# Changing a minibinder against an M15 family metallopeptidase

The target is an M15 family metallopeptidase from Oscillospiraceae.

Target sequence: MDTRAAGPMRQMIADARAQGVELLLCSAYRTRARQEVNFQNSVDTYMAMGYSEDQAVMATARLIAVPGTSEHETGLAADIVTPSYQRLDAGYAGTKAAKWLLENAASYGFVLRYPEDKTEITGIDYEPWHYRYVGVEAAKEIMAQGLCLEEYVALRERQDA

Starting binder: SEKIPFSEAKRAFLRAVRENRPSEEILKTVIRLFPRLKDAADEEGEDEVSVEELERIIEIMKQ

Backbone model:
């Protein structure tokens, strides 16, 4: 994990634990080569179901960032689950851990990267476990305005114009 | 615990997909989980992946 995010992550896990919430960092950093393997494995999986290669690529791109674009390659992204629920599906959102993160992660500089209501903008389906370090000031603004990162960047660019 | 090469894990995973033909929701779930086999092995400094974890993922397909 990038040094800018590592300290805040450790503090967030410690503070959650002090409040009775167990956070488990299940995935943080992947090389581009490993992301290429992950992407290809997903394409192969959809093709095993009978999808054409083009359809499999399109379906995969909604679940797994195209190699070279994954935030896990930056060391600023983290997949955060809890010991009692480690499945990467929408059911995680109902856990105490997922709810705690949604309310508190911004104070540590982390935002929910792929919100349920922002798929049309982010291009990625809902991932209640996927958090991205952006710094406390930006994270709080994003959370307060109900934005995804793409919307925040566009807003910042308009303001700077 | 039992470990196997990642290539063997992938073949077993794809066979299970073809045999069980999971719903789209379950398919997405197992696609997201499959990379964790390699992430866990890498964290432990190991080349091979856990059979137990692979079997957990395959069992999800039978739901």

Every structure here is modelled, and every verdict on binding is a prediction drawn from those models, not a measurement.

## 1. Pro35Asn/Asp42Glu

In the binder's second helix, Pro35 rests against target Asn38, and Asp42 forms a salt bridge with target Arg34. Should I expect these changes to leave binding intact, or alter it?

Alter it, for the better, by prediction. Asn35 hydrogen-bonds to target Asn41 and the backbone of Asn38, while the longer Glu42 keeps the salt bridge and also lies against Arg34. Giving this polar patch an amide, which can donate hydrogen bonds as proline cannot, may help, though neither change is tested alone. This mutant becomes the template for further changes.

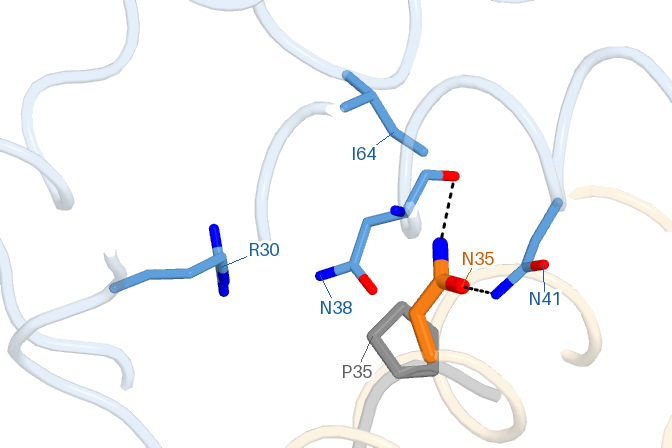
Pro35Asn near target Asn38 and Asn41, with the old side chain gray, the new one orange and target residues blue. Throughout, dashed lines are the polar contacts of just the one model drawn; the text goes by what most predictions agree on, which may be fewer bonds.

## 2. Arg32Ala/Asn35Asp

Binder Arg32 lies against target Leu63, Leu88 and Trp129 and hydrogen-bonds to the Leu88 backbone; Asn35 bonds to target Asn38 and Asn41. Is the interaction likely to be reinforced by replacing both?

No, likely badly undermined, with no reliable pose emerging. Alanine lacks arginine's reach, and aspartate cannot donate asparagine's side-chain hydrogen bonds. Either loss could be responsible.

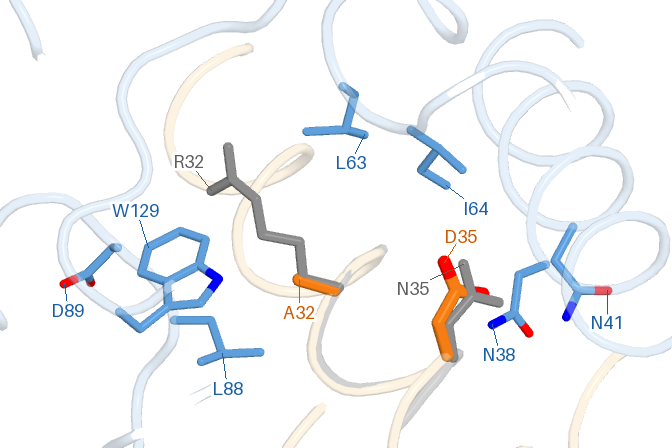
Arg32Ala/Asn35Asp laid onto the template's pose, near target Asn38, Asn41, Leu88 and Trp129.

## 3. Phe6Lys/Arg21Met

Phe6, in the binder's first helix, only grazes target Asn41. Arg21, in the following loop, touches target Met49 and hydrogen-bonds to its backbone. Is this pair likely to strengthen binding?

No, it probably weakens it greatly, and the binder's placement becomes uncertain. Methionine cannot make that hydrogen bond, and lysine might disturb the binder's own packing, but the two effects cannot be separated.

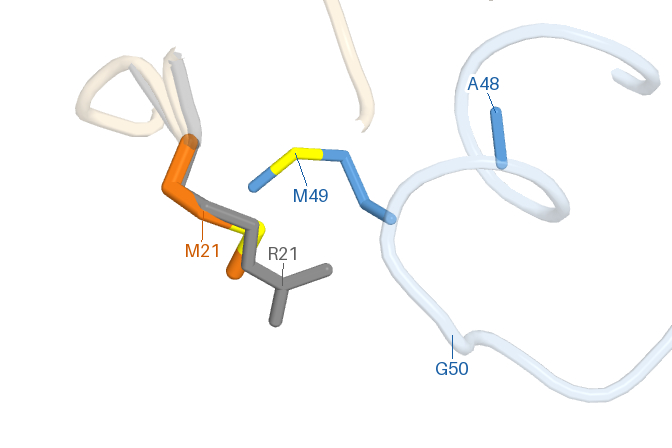
Arg21Met laid onto the template's pose, beside target Met49.

## 4. Lys28Gly/Ile31Val

In the second helix, Lys28 touches target Leu63 and pairs with Asp125, while Ile31 nestles among target Ser42, Thr45, Tyr46 and Leu63. Up, down or flat: predicted binding after these changes?

Sharply down, with no dependable model of the complex. Both changes remove packing surface, and glycine may also loosen the helix.

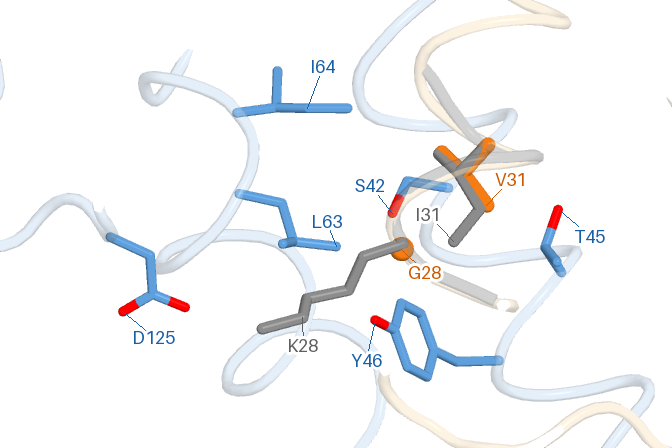
Lys28Gly/Ile31Val near target Thr45, Tyr46, Leu63 and Asp125.

## 5. Arg21Ser/Phe34Lys

Binder Arg21 contacts target Met49, and Phe34, in the second helix, brushes target Asn41. Should I expect these changes to preserve binding, or shift it?

Shift it for the worse, the model predicts, and the pose is unclear. Serine has much less reach than arginine, and the Phe34 ring may help support the binder's fold.

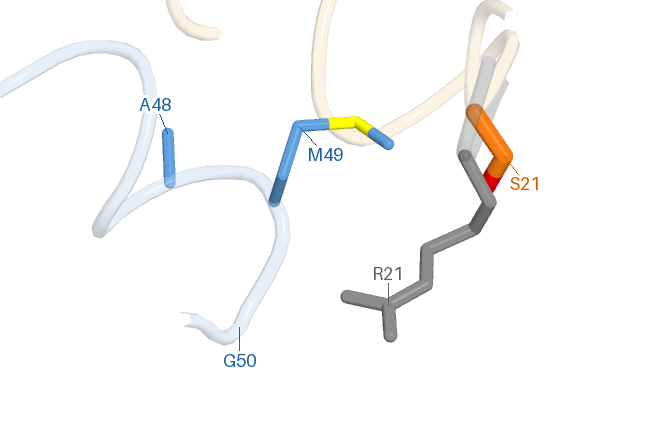
Arg21Ser beside target Ala48, Met49 and Gly50.

## 6. Arg21Val/Lys28Asn

Binder Arg21 bonds to the backbone of target Met49, and Lys28 forms a salt bridge with target Asp125. Is the interaction likely to be reinforced by valine and asparagine here?

No, likely severely undermined, without a trustworthy pose. Two long, positive side chains become short and neutral, which may cost contacts at both sites.

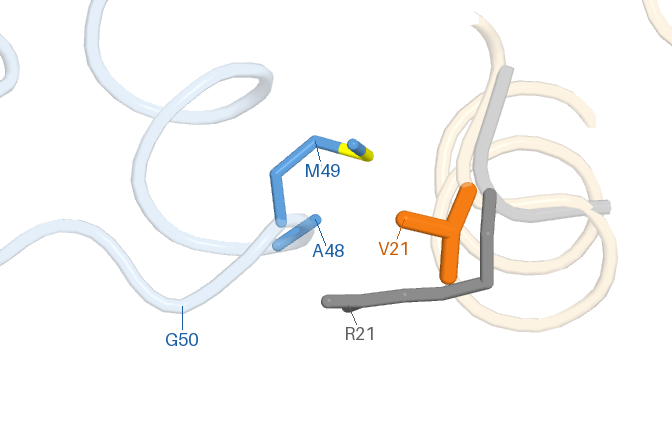
Arg21Val laid onto the template's pose, next to target Met49.

## 7. Phe6Tyr/Arg36Met

Binder Phe6 skims target Asn41, and Arg36, in the second helix, leans on target Cys26. Is this pair likely to strengthen binding?

No, it probably weakens it. Tyr6 gains a hydrogen bond to target Asn41, and Met36 touches target Cys26 and Leu88. However, binder Arg21 stops packing against target Met49, and binder Leu33 leaves target Leu88. The local gains may not repay what is lost elsewhere.

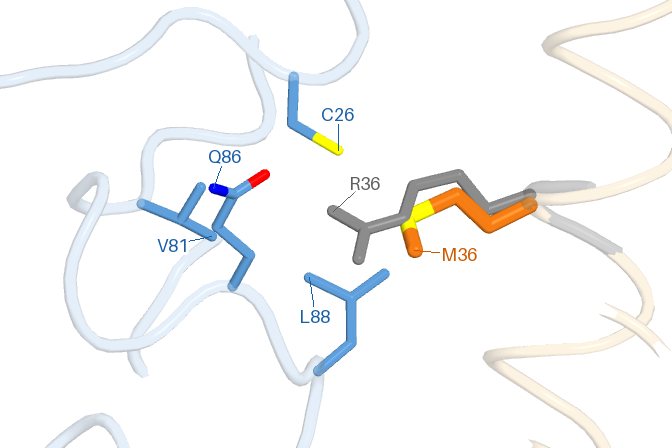
Arg36Met among target Cys26, Val81, Gln86 and Leu88.

## 8. Glu44Ala

Glu44, in the binder's second helix, makes no lasting contact with the target. Up, down or flat: predicted binding with alanine here?

Down, and the model no longer settles on a pose. Interface contacts do not explain this; an effect on the binder's own structure or charge is possible.

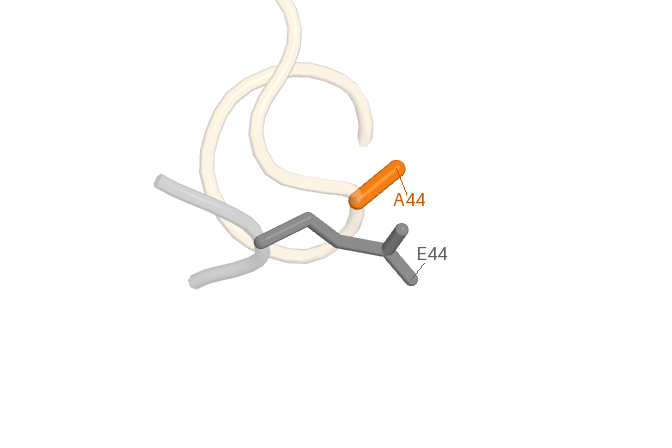
Glu44Ala, with no target residue close enough to draw.

## 9. Lys38Gln

Lys38, also in the second helix, just reaches target Val37. Should I expect glutamine to leave binding intact, or change it?

Change it, for the better, in the prediction. Gln38 hydrogen-bonds to target Asn41. A neutral amide probably suits this spot because it can both donate and accept hydrogen bonds, and it avoids a positive charge near target Arg34. This mutant is the new template.

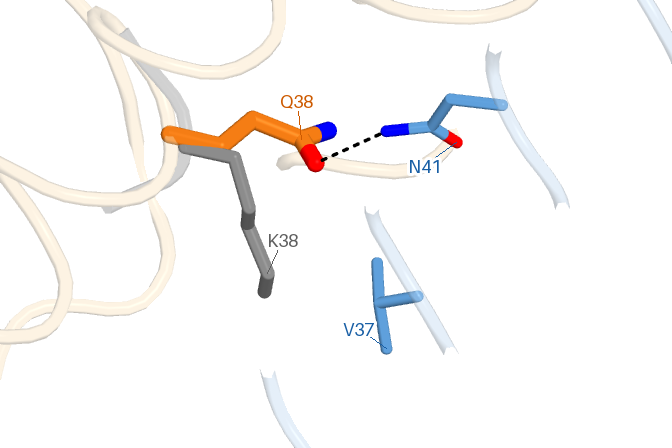
Lys38Gln near target Val37 and Asn41.

## 10. Leu33Phe

Binder Leu33 sits against Leu88 in a target loop. Is the interaction likely to be reinforced by an aromatic ring?

No, likely left much as it is. Phe33 touches target Gln86 and Arg87 instead, and binder Thr29 loses touch with target Asp89. This looks like an even trade, and the template keeps leucine.

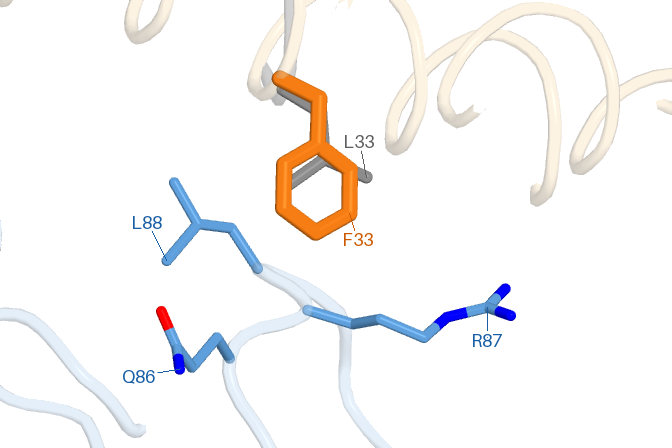
Leu33Phe beside target Gln86, Arg87 and Leu88.

## 11. Ala40Glu

Ala40, in the binder's second helix, has no stable target contact. Is glutamate likely to strengthen binding?

No, probably neutral. Glu40 merely grazes target Cys26 and finds no charged partner. Binder Arg36 gains a hydrogen bond to the backbone of target Gln86, apparently to little effect. Alanine stays.

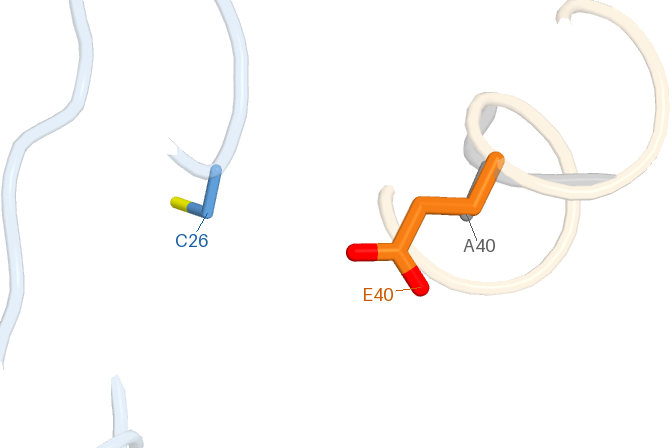
Ala40Glu near target Cys26.

## 12. Lys28Arg

Binder Lys28 lies along target Leu63 and pairs with Asp125. Up, down or flat: predicted binding with arginine?

Roughly flat. Arg28 keeps the Leu63 contact but not the salt bridge, while binder Arg36 again bonds to target Gln86. The bridge thus seems dispensable, at least with a long, positive side chain in place. Lysine stays.

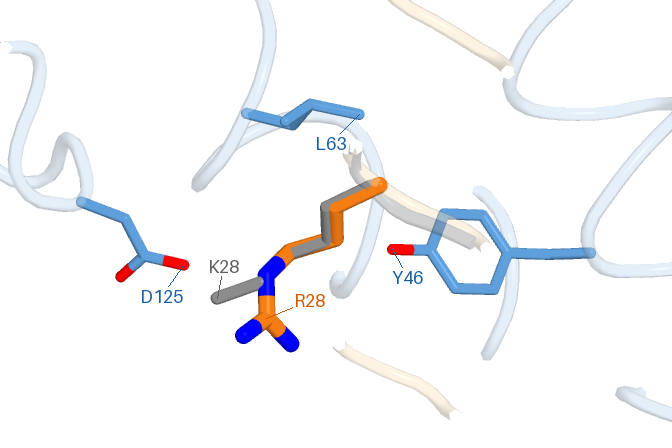
Lys28Arg near target Tyr46, Leu63 and Asp125.

## 13. Ile4Leu/Ile60Leu

Binder Ile4, in a strand, has no persistent target contact; Ile60, in the third helix, rests on target Arg87. Should I expect two leucines to preserve binding, or alter it?

Preserve it, as modelled. Leu4 stays clear of the target, and Leu60 touches Arg87 only lightly. Such conservative swaps probably matter little at the periphery, and neither is kept.

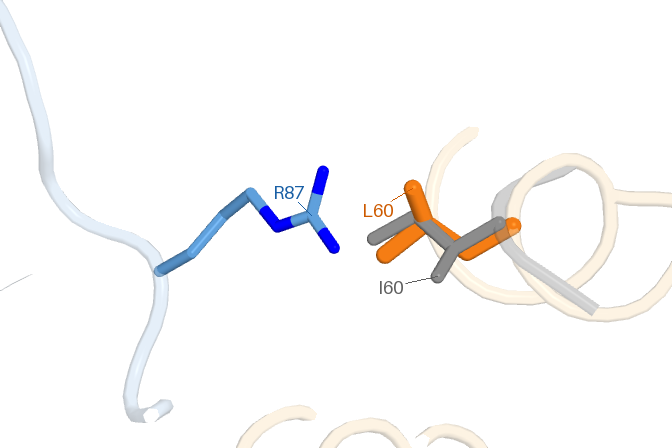
Ile60Leu beside target Arg87.

## 14. Leu27Ala

Leu27, early in the binder's second helix, fits against target Thr45, Tyr46 and Met49. Is the interaction likely to be reinforced by alanine?

No, likely left about the same. Ala27 touches only Met49, and binder Arg21 loses its contacts with that residue, while binder Val17 picks up target Ala48. This suggests that neither leucine's bulk nor the Arg21 hydrogen bond is essential. The template is unchanged.

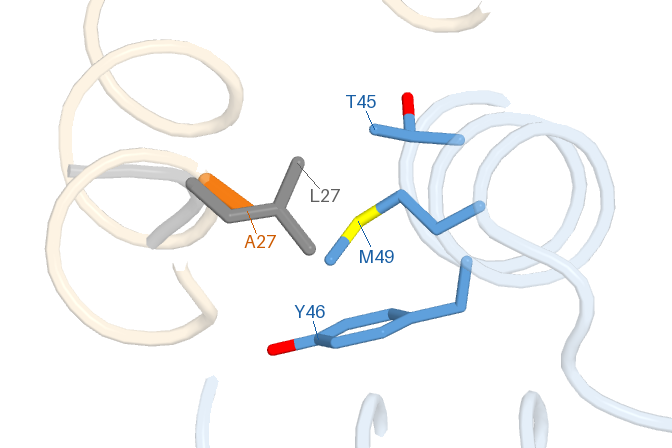
Leu27Ala facing target Thr45, Tyr46 and Met49.

## 15. Leu27Trp/Lys28Met

Binder Leu27 meets target Thr45, Tyr46 and Met49, and Lys28 meets target Leu63 and Asp125. Is this pair likely to strengthen binding?

No, it probably weakens it drastically, leaving no credible pose. Tryptophan may overcrowd a site that accepts leucine or alanine, and methionine removes the charge that lysine and arginine share.

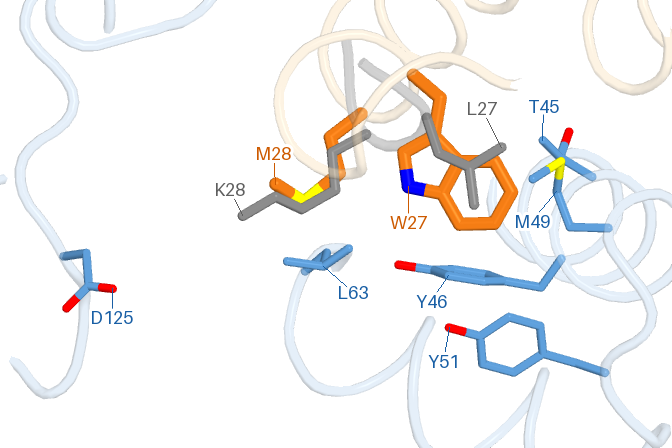
Leu27Trp/Lys28Met near target Tyr46, Met49, Leu63 and Asp125.

## 16. Leu33Met

Binder Leu33 contacts target Leu88. Up, down or flat: predicted binding with methionine?

Up. Met33 keeps Leu88 and adds target Arg87. Its flexible, unbranched chain seems able to cover both, where the template's leucine and the phenylalanine mutant each miss one. This change is kept.

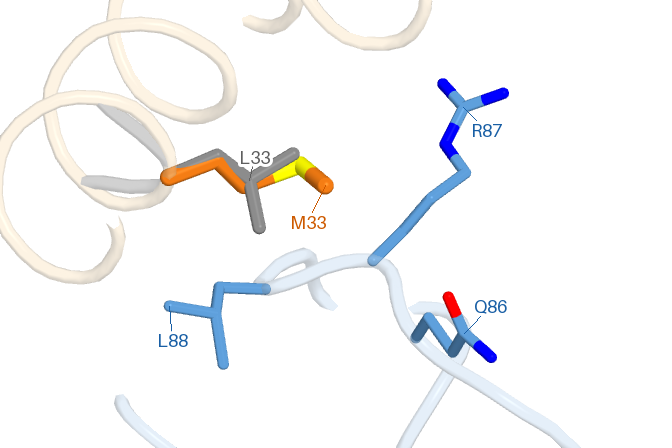
Leu33Met alongside target Gln86, Arg87 and Leu88.

## What does this target want from a binder?

The best design carries Leu33Met/Pro35Asn/Lys38Gln/Asp42Glu and is predicted to bind far better than the start, with a confidently modelled interface.

Final binder: SEKIPFSEAKRAFLRAVRENRPSEEILKTVIRMFNRLQDAAEEEGEDEVSVEELERIIEIMKQ

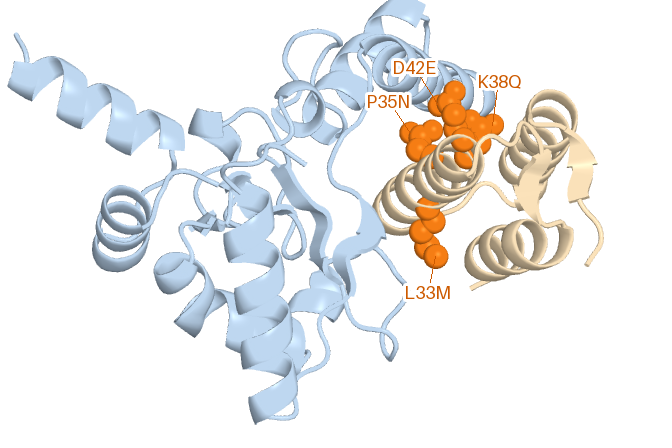
The final complex, with the target pale blue, the binder pale orange and side chains that differ from the start as orange spheres.

The predictions favor a binder whose second helix matches the target patch by patch. Amides at binder positions 35 and 38 hydrogen-bond around target Asn38 and Asn41, while acidic Asp39 and Glu42 pair with target Arg34. A flexible, nonpolar Met33 covers target Arg87 and Leu88, and the long Arg32 reaches target Leu63, Leu88 and Trp129.

Binder Phe13, Leu14, Val17, Leu27 and Ile31 supply nonpolar packing around target Thr45, Tyr46 and Met49, and binder Lys10 pairs with target Asp44. Position 27 tolerates alanine, and position 28 accepts lysine or arginine.

The predictions argue against replacing binder Arg21, Arg32 or Arg36, removing the charge at 28, shrinking Ile31, or placing tryptophan at 27, aspartate at 35 or lysine at 6 or 34, though all of this rests on paired changes. They also favor keeping Glu44, even though it has no steady contact with the target.